The target is the bacterial large ribosomal subunit protein uL22.

Target sequence: MLSVARARFLRITPRKLRVVADLVRGRTVAQAIVILDHTPKHGSAVLKKILKSAQTSAQIKDPAAKPEELRIATLTVDGGPVLKRWMPRAHGRATPIIKRTAHAVVELEKESAPEPKARIAK

Starting nanobody, numbered sequentially along the chain: QVQLVESGGGLVQAGGSLRLSCAASRSNFVLYDMGWYRQAPGKQRELVADIRHSGRTNYADSVKGRFTIARDNAKNTAYLQMNSLKPEDTAVYYCNADPLARGKEELWGQGTQVTVSS

All structures and effects described here were computed, and none was measured by experiment.

## Mutant 1: L31F

L31F made the nanobody less likely to bind, by the model. Leu31 in CDR1 had rested against Val34 and His38 on a target helix. With phenylalanine there, the complex could not be placed with confidence, so the ring may have been too bulky for the spot.

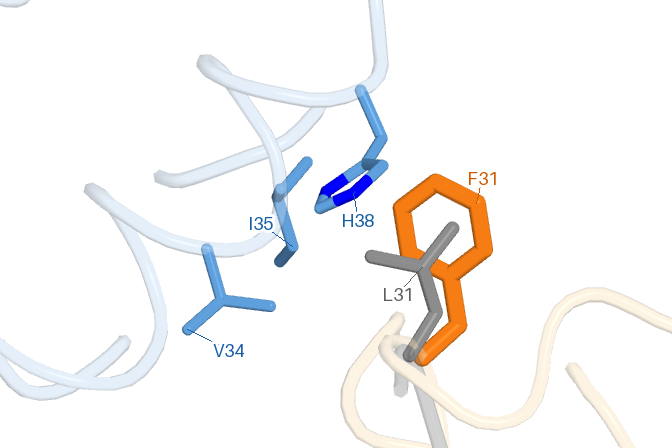
The L31F swap near target Val34, Ile35 and His38, with the old side chain gray, the new one orange and target residues blue. In every panel, a dashed line is a polar contact in that particular model; the text counts only contacts that most of the models share.

## Mutant 2: D33N

With D33N, binding was predicted to be less likely. Asp33 in CDR1 had only grazed the target's Lys117, and the mutant yielded no reliable pose. Asparagine keeps the size but drops the negative charge, which may have mattered near that lysine.

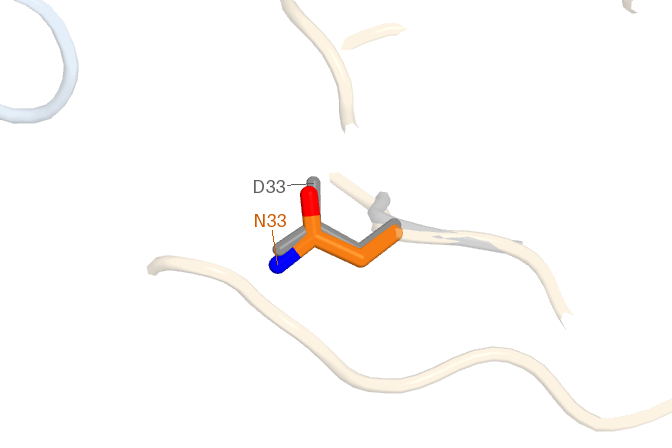
The D33N swap, with no target residue close enough to be drawn.

## Mutant 3: G35V

G35V was far more likely to bind, by the model, and became the running best. Gly35 in CDR1 had hardly reached the target's Lys117, whereas valine packed against it. Binder Asp33 now also pressed against this lysine and formed a salt bridge with it. Valine probably supported the lysine's hydrocarbon stem, helping its charged tip meet the aspartate. The gain came even though binder Asn96 lost its hydrogen bond to Lys117 and the positive binder Arg52 now lay close to the lysine.

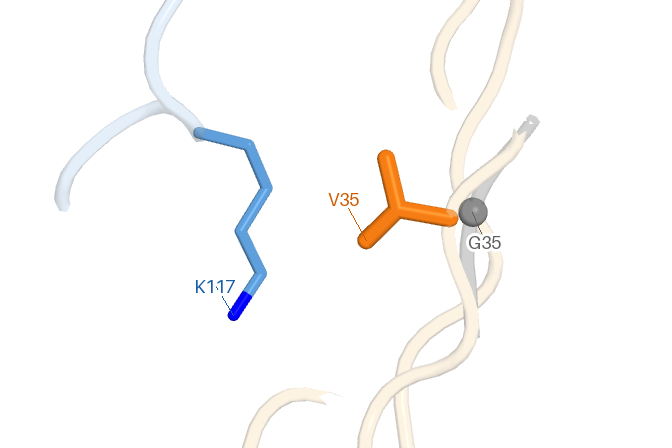
The G35V swap beside target Lys117.

## Mutant 4: M34I

Adding M34I raised the predicted likelihood of binding, and the running best now carried G35V+M34I. Neither methionine nor isoleucine at this CDR1 position touched the target steadily, and binder Arg56 lost its contact with target Pro114. The contacts therefore did not explain the gain, although a β-branched residue might have steadied the nanobody's own strand.

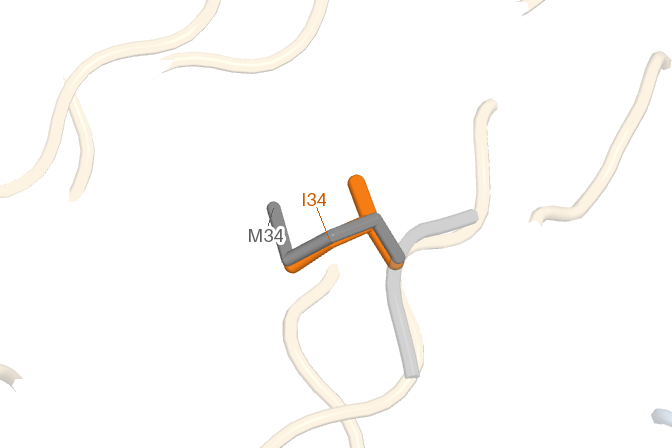
The M34I swap, with no target residue near enough to show.

## Mutant 5: D50Q

The model rated D50Q far less likely to bind than the running best. Asp50 in CDR2 had lain against the target's Lys117, while glutamine only brushed Pro116 and Lys117. Binder Asp33 and Val35 also lost their hold on the lysine, salt bridge included. The acid at position 50 seemed to help keep Lys117 where its other partners could reach it.

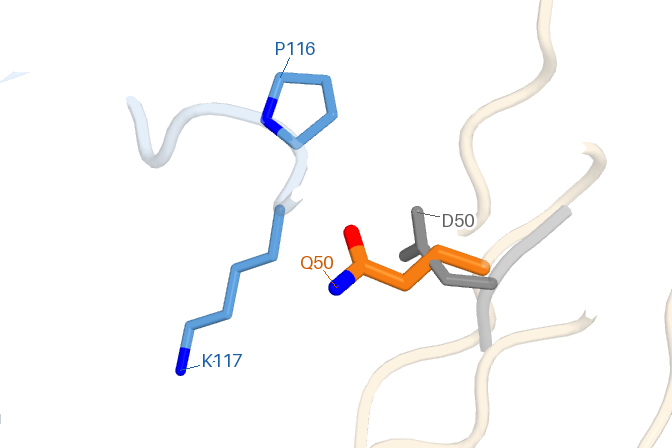
The D50Q swap near target Pro116 and Lys117.

## Mutant 6: D50P

D50P also left the nanobody far less likely to bind in the model. Proline made no lasting target contact, and binder Asp33 and Val35 again parted from target Lys117. Binder Arg52 gained a hydrogen bond to the backbone of target Pro114 and a salt bridge with Glu115, but these did not compensate. Besides removing the charge, proline may have strained the strand.

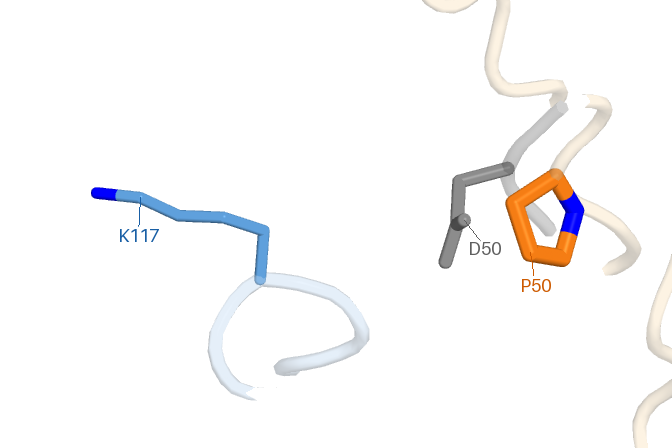
The D50P swap near target Lys117.

## Mutant 7: L100R

Binding became far less likely with L100R, according to the model. Leu100 in CDR3 had covered the target's Val34 and Ile35 while its backbone hydrogen-bonded to Arg27. The mutant docked differently. Its arginine formed a salt bridge with target Glu111, hydrogen-bonded to the backbone of Glu68, touched Pro114 and sat near the like charge of Arg71. A charged side chain was probably a poor match for the original hydrophobic patch.

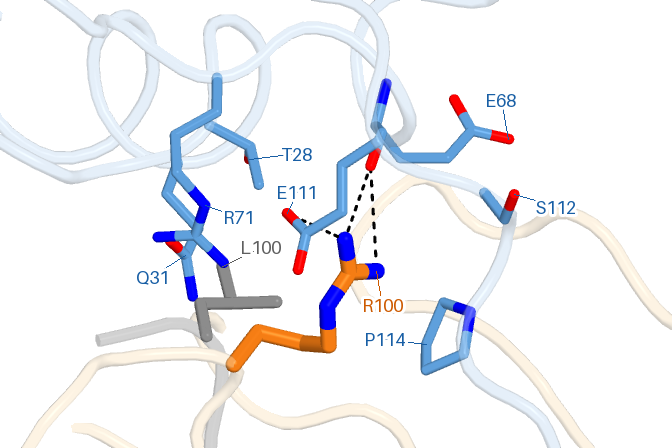
The L100R swap, with the old binder laid onto the new pose, among target residues including Glu68, Arg71, Glu111 and Pro114.

## Mutant 8: A101G

For A101G, the predicted chance of binding fell sharply. Ala101 in CDR3 had nestled against the target's Leu23 and Ile35, and the glycine mutant had no dependable pose. Removing the methyl group likely cost hydrophobic packing and may also have loosened the loop.

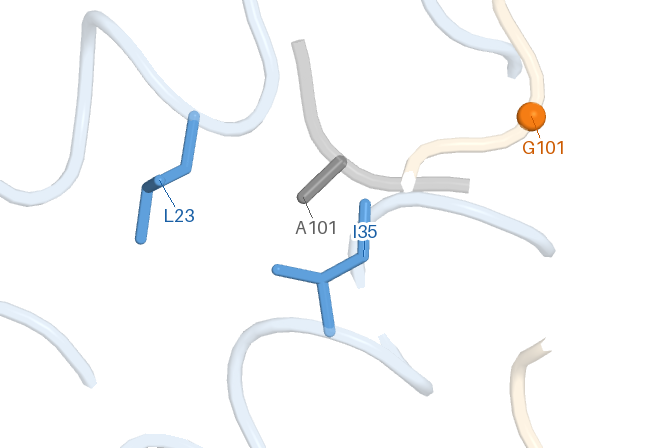
The A101G mutant laid onto the earlier design's pose, near target Leu23 and Ile35.

## Mutant 9: D50N

D50N was far less likely to bind, by the model. Asparagine did not maintain Asp50's contact with target Lys117, and the lysine's contacts with binder Asp33 and Val35 disappeared too. Because asparagine is almost the same shape as aspartate, this mutant pointed to the negative charge as the important feature.

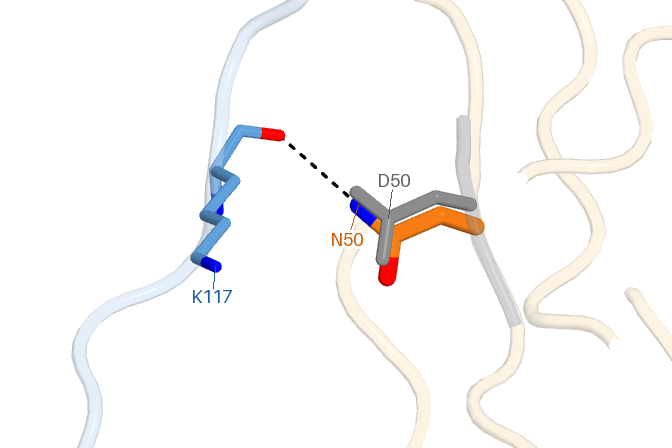
The D50N swap near target Lys117.

## Mutant 10: R102Y

The model judged R102Y far less likely to bind. Arg102 in CDR3 had packed against the target's Leu23 and Arg25 and made a backbone-to-backbone hydrogen bond with Leu23. Tyrosine kept only that bond, while binder Arg56 regained target Pro114. The swap removed a like charge near Arg25, but the packing of arginine's long, flexible chain was apparently worth more.

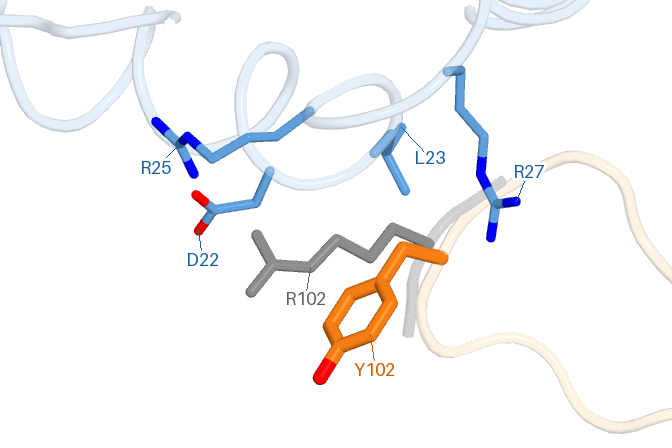
The R102Y swap near target Asp22, Leu23, Arg25 and Arg27.

## Mutant 11: A101L

A101L greatly lowered the modelled likelihood of binding. Leucine still touched target Ile35 but lost alanine's contact with Leu23. Neighboring binder Arg102 gave up its packing and backbone bond with Leu23, and instead hydrogen-bonded to the backbones of target Asp22 and Arg25. Together with the glycine mutant, this suggested a space that suited a methyl group and little more.

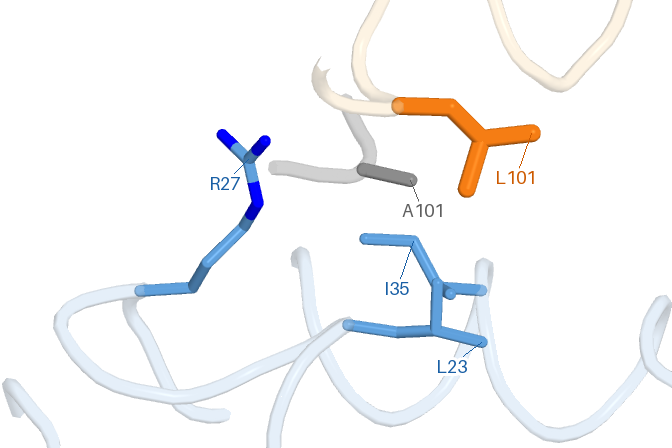
The A101L swap near target Leu23, Arg27 and Ile35.

## Mutant 12: L100Y

With L100Y, the nanobody was less likely to bind, by the model. Tyrosine kept leucine's contacts with target Arg27, Val34 and Ile35 and added Gln31. CDR1 rearranged its contacts, with binder Val30 moving from target His38 to Val34, Asn28 reaching His38 and Leu31 reaching Ile35. Meanwhile, binder Ala101 lost its packing on target Leu23, and Arg102 lost its backbone bond to that residue. The larger ring may have pushed CDR3 out of its seat.

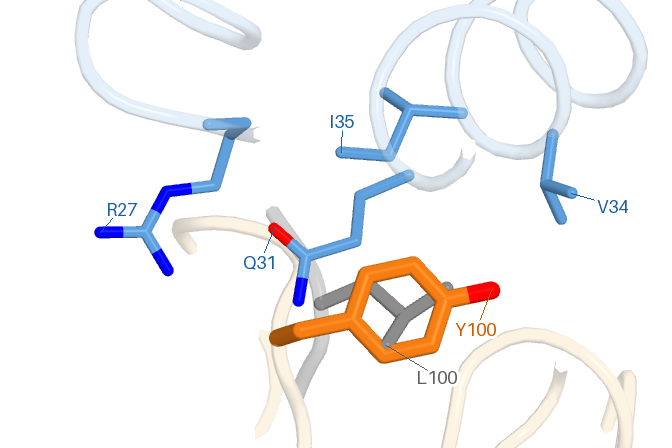
The L100Y swap near target Arg27, Gln31, Val34 and Ile35.

## Mutant 13: V30D

V30D came out of the model far less likely to bind. Val30 in CDR1 had leaned on the target's His38, and aspartate replaced that packing with a hydrogen bond. Although binder His53, Leu100 and Arg102 picked up other contacts, both Ala101 and Arg102 came away from target Leu23. The new polar bond seemed to come at the price of a poorer fit in CDR3.

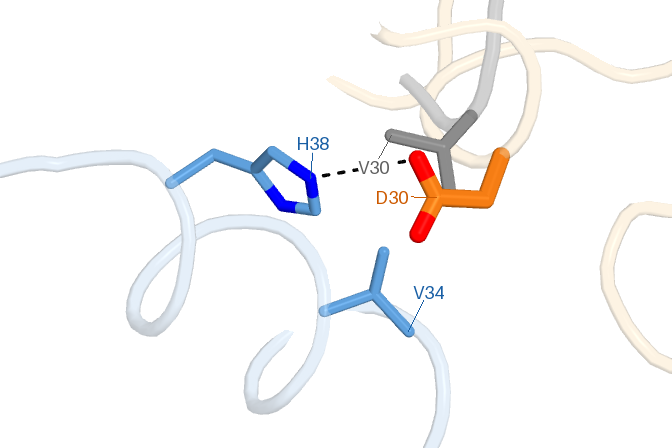
The V30D swap near target Val34 and His38.

## Mutant 14: D50E

D50E was predicted to be less likely to bind, though the drop was smaller than for the other swaps at this position. Glutamate still packed against target Lys117, and the surrounding contacts survived. This supported a need for negative charge. The contacts did not explain the remaining loss, but the longer chain may have fitted less neatly.

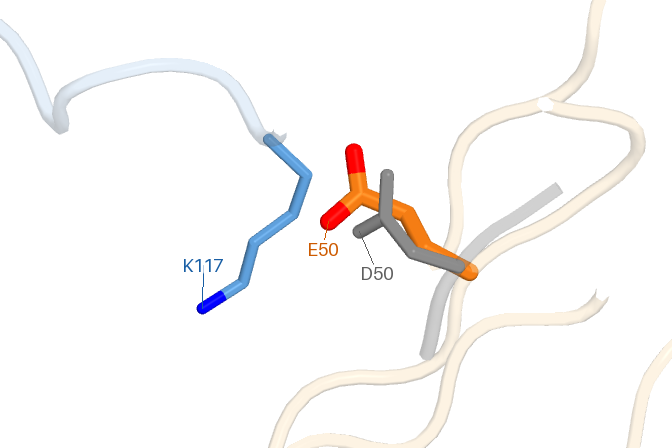
The D50E swap beside target Lys117.

## Mutant 15: H53Y

H53Y made binding more likely, by the model, and joined G35V+M34I in the running best. His53 in CDR2 had touched only the target's Gln31. Tyrosine spread across Ala30, Gln31 and Val34 and hydrogen-bonded to the backbone of Gln31. Its larger ring and hydroxyl appeared to suit this part of the helix, extending the interface without costing contacts elsewhere.

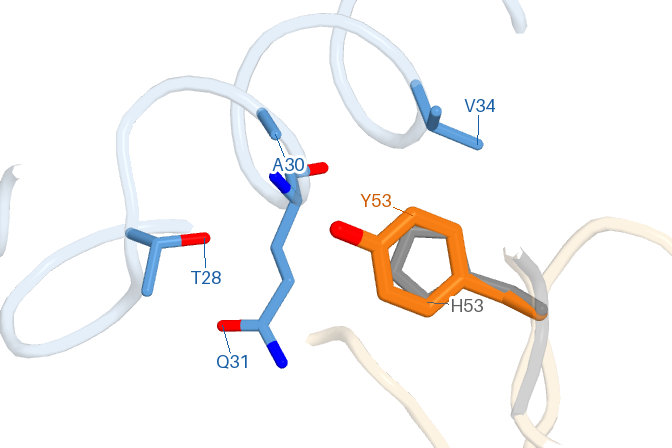
The H53Y swap near target Ala30, Gln31 and Val34.

## Mutant 16: R102Y

Tried again with Tyr53 in place, R102Y was less likely to bind than the running best, according to the model. Tyrosine once more kept the backbone bond to target Leu23 but lost arginine's packing against it. The penalty was milder than before, perhaps because Arg102 no longer packed on target Arg25 and so had less to lose.

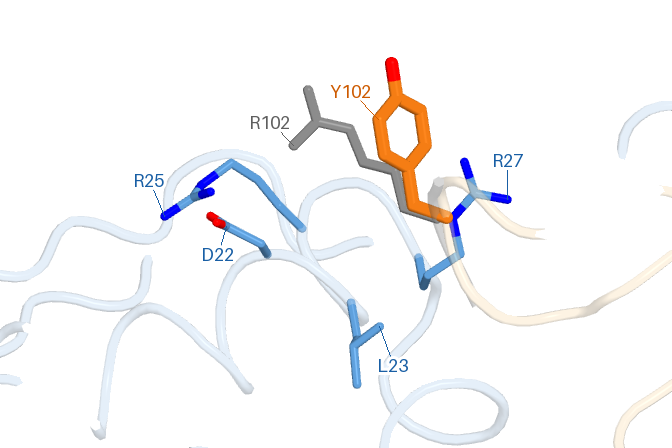
The R102Y swap near target Asp22, Leu23, Arg25 and Arg27.

## Mutant 17: L100F

L100F reduced the computed likelihood of binding. Like tyrosine, phenylalanine preserved leucine's contacts and added target Gln31, while binder Leu31 reached target Ile35. Again, binder Ala101 and Arg102 lost their grip on target Leu23. Since this happened without a hydroxyl, the bulk of the ring was the likelier cause for both aromatic swaps.

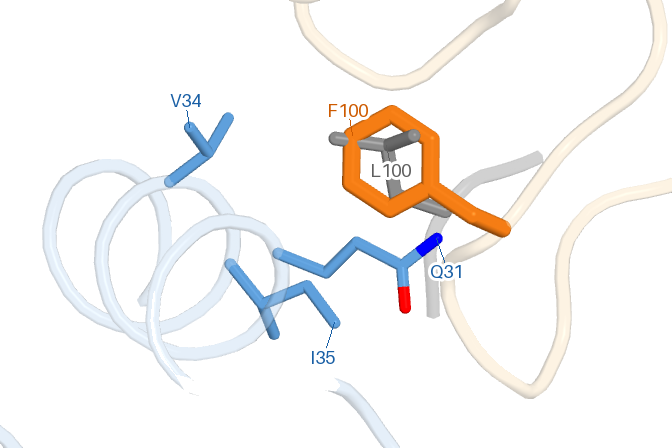
The L100F swap near target Gln31, Val34 and Ile35.

## The best design

The best design overall carried M34I+G35V+H53Y. By the model, it was far more likely to bind than the starting nanobody, and its interface was predicted with confidence.

Final sequence: QVQLVESGGGLVQAGGSLRLSCAASRSNFVLYDIVWYRQAPGKQRELVADIRYSGRTNYADSVKGRFTIARDNAKNTAYLQMNSLKPEDTAVYYCNADPLARGKEELWGQGTQVTVSS

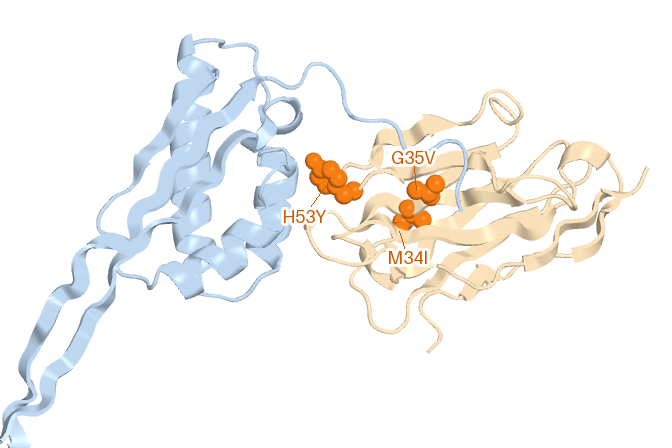
The whole final complex, with the target pale blue, the binder pale orange and the side chains changed by M34I+G35V+H53Y as orange spheres.

## What the target wants

The predictions favored enclosing the target's Lys117 with acids and a small hydrophobic side chain. Binder Asp33 and Asp98 supplied salt bridges, while Val35 and Asp50 packed against the lysine. Aspartate did best at position 50, where uncharged replacements were especially costly. Isoleucine was preferred at binder position 34, without any steady target contact.

On the target's helices, the model favored aliphatic side chains of the right size: binder Val30 and Leu31 against His38, Leu100 over Val34 and Ile35, and Ala101 against Leu23 and Ile35. Binder Arg102 completed the hold on Leu23, and Tyr53 offered a ring and a hydrogen bond around target Gln31. Framework residues Tyr37, Gln44, Arg45, Leu47 and Trp108 held the target from Ala118 to Ala121, but none was varied.

The predictions argued against losing the charge at binder positions 33 or 50, adding charge at 30 or 100, placing rings at 31, 100 or 102, and making 101 larger or smaller. New contacts did not pay off when they came with a weaker hold on the target's Lys117 or Leu23.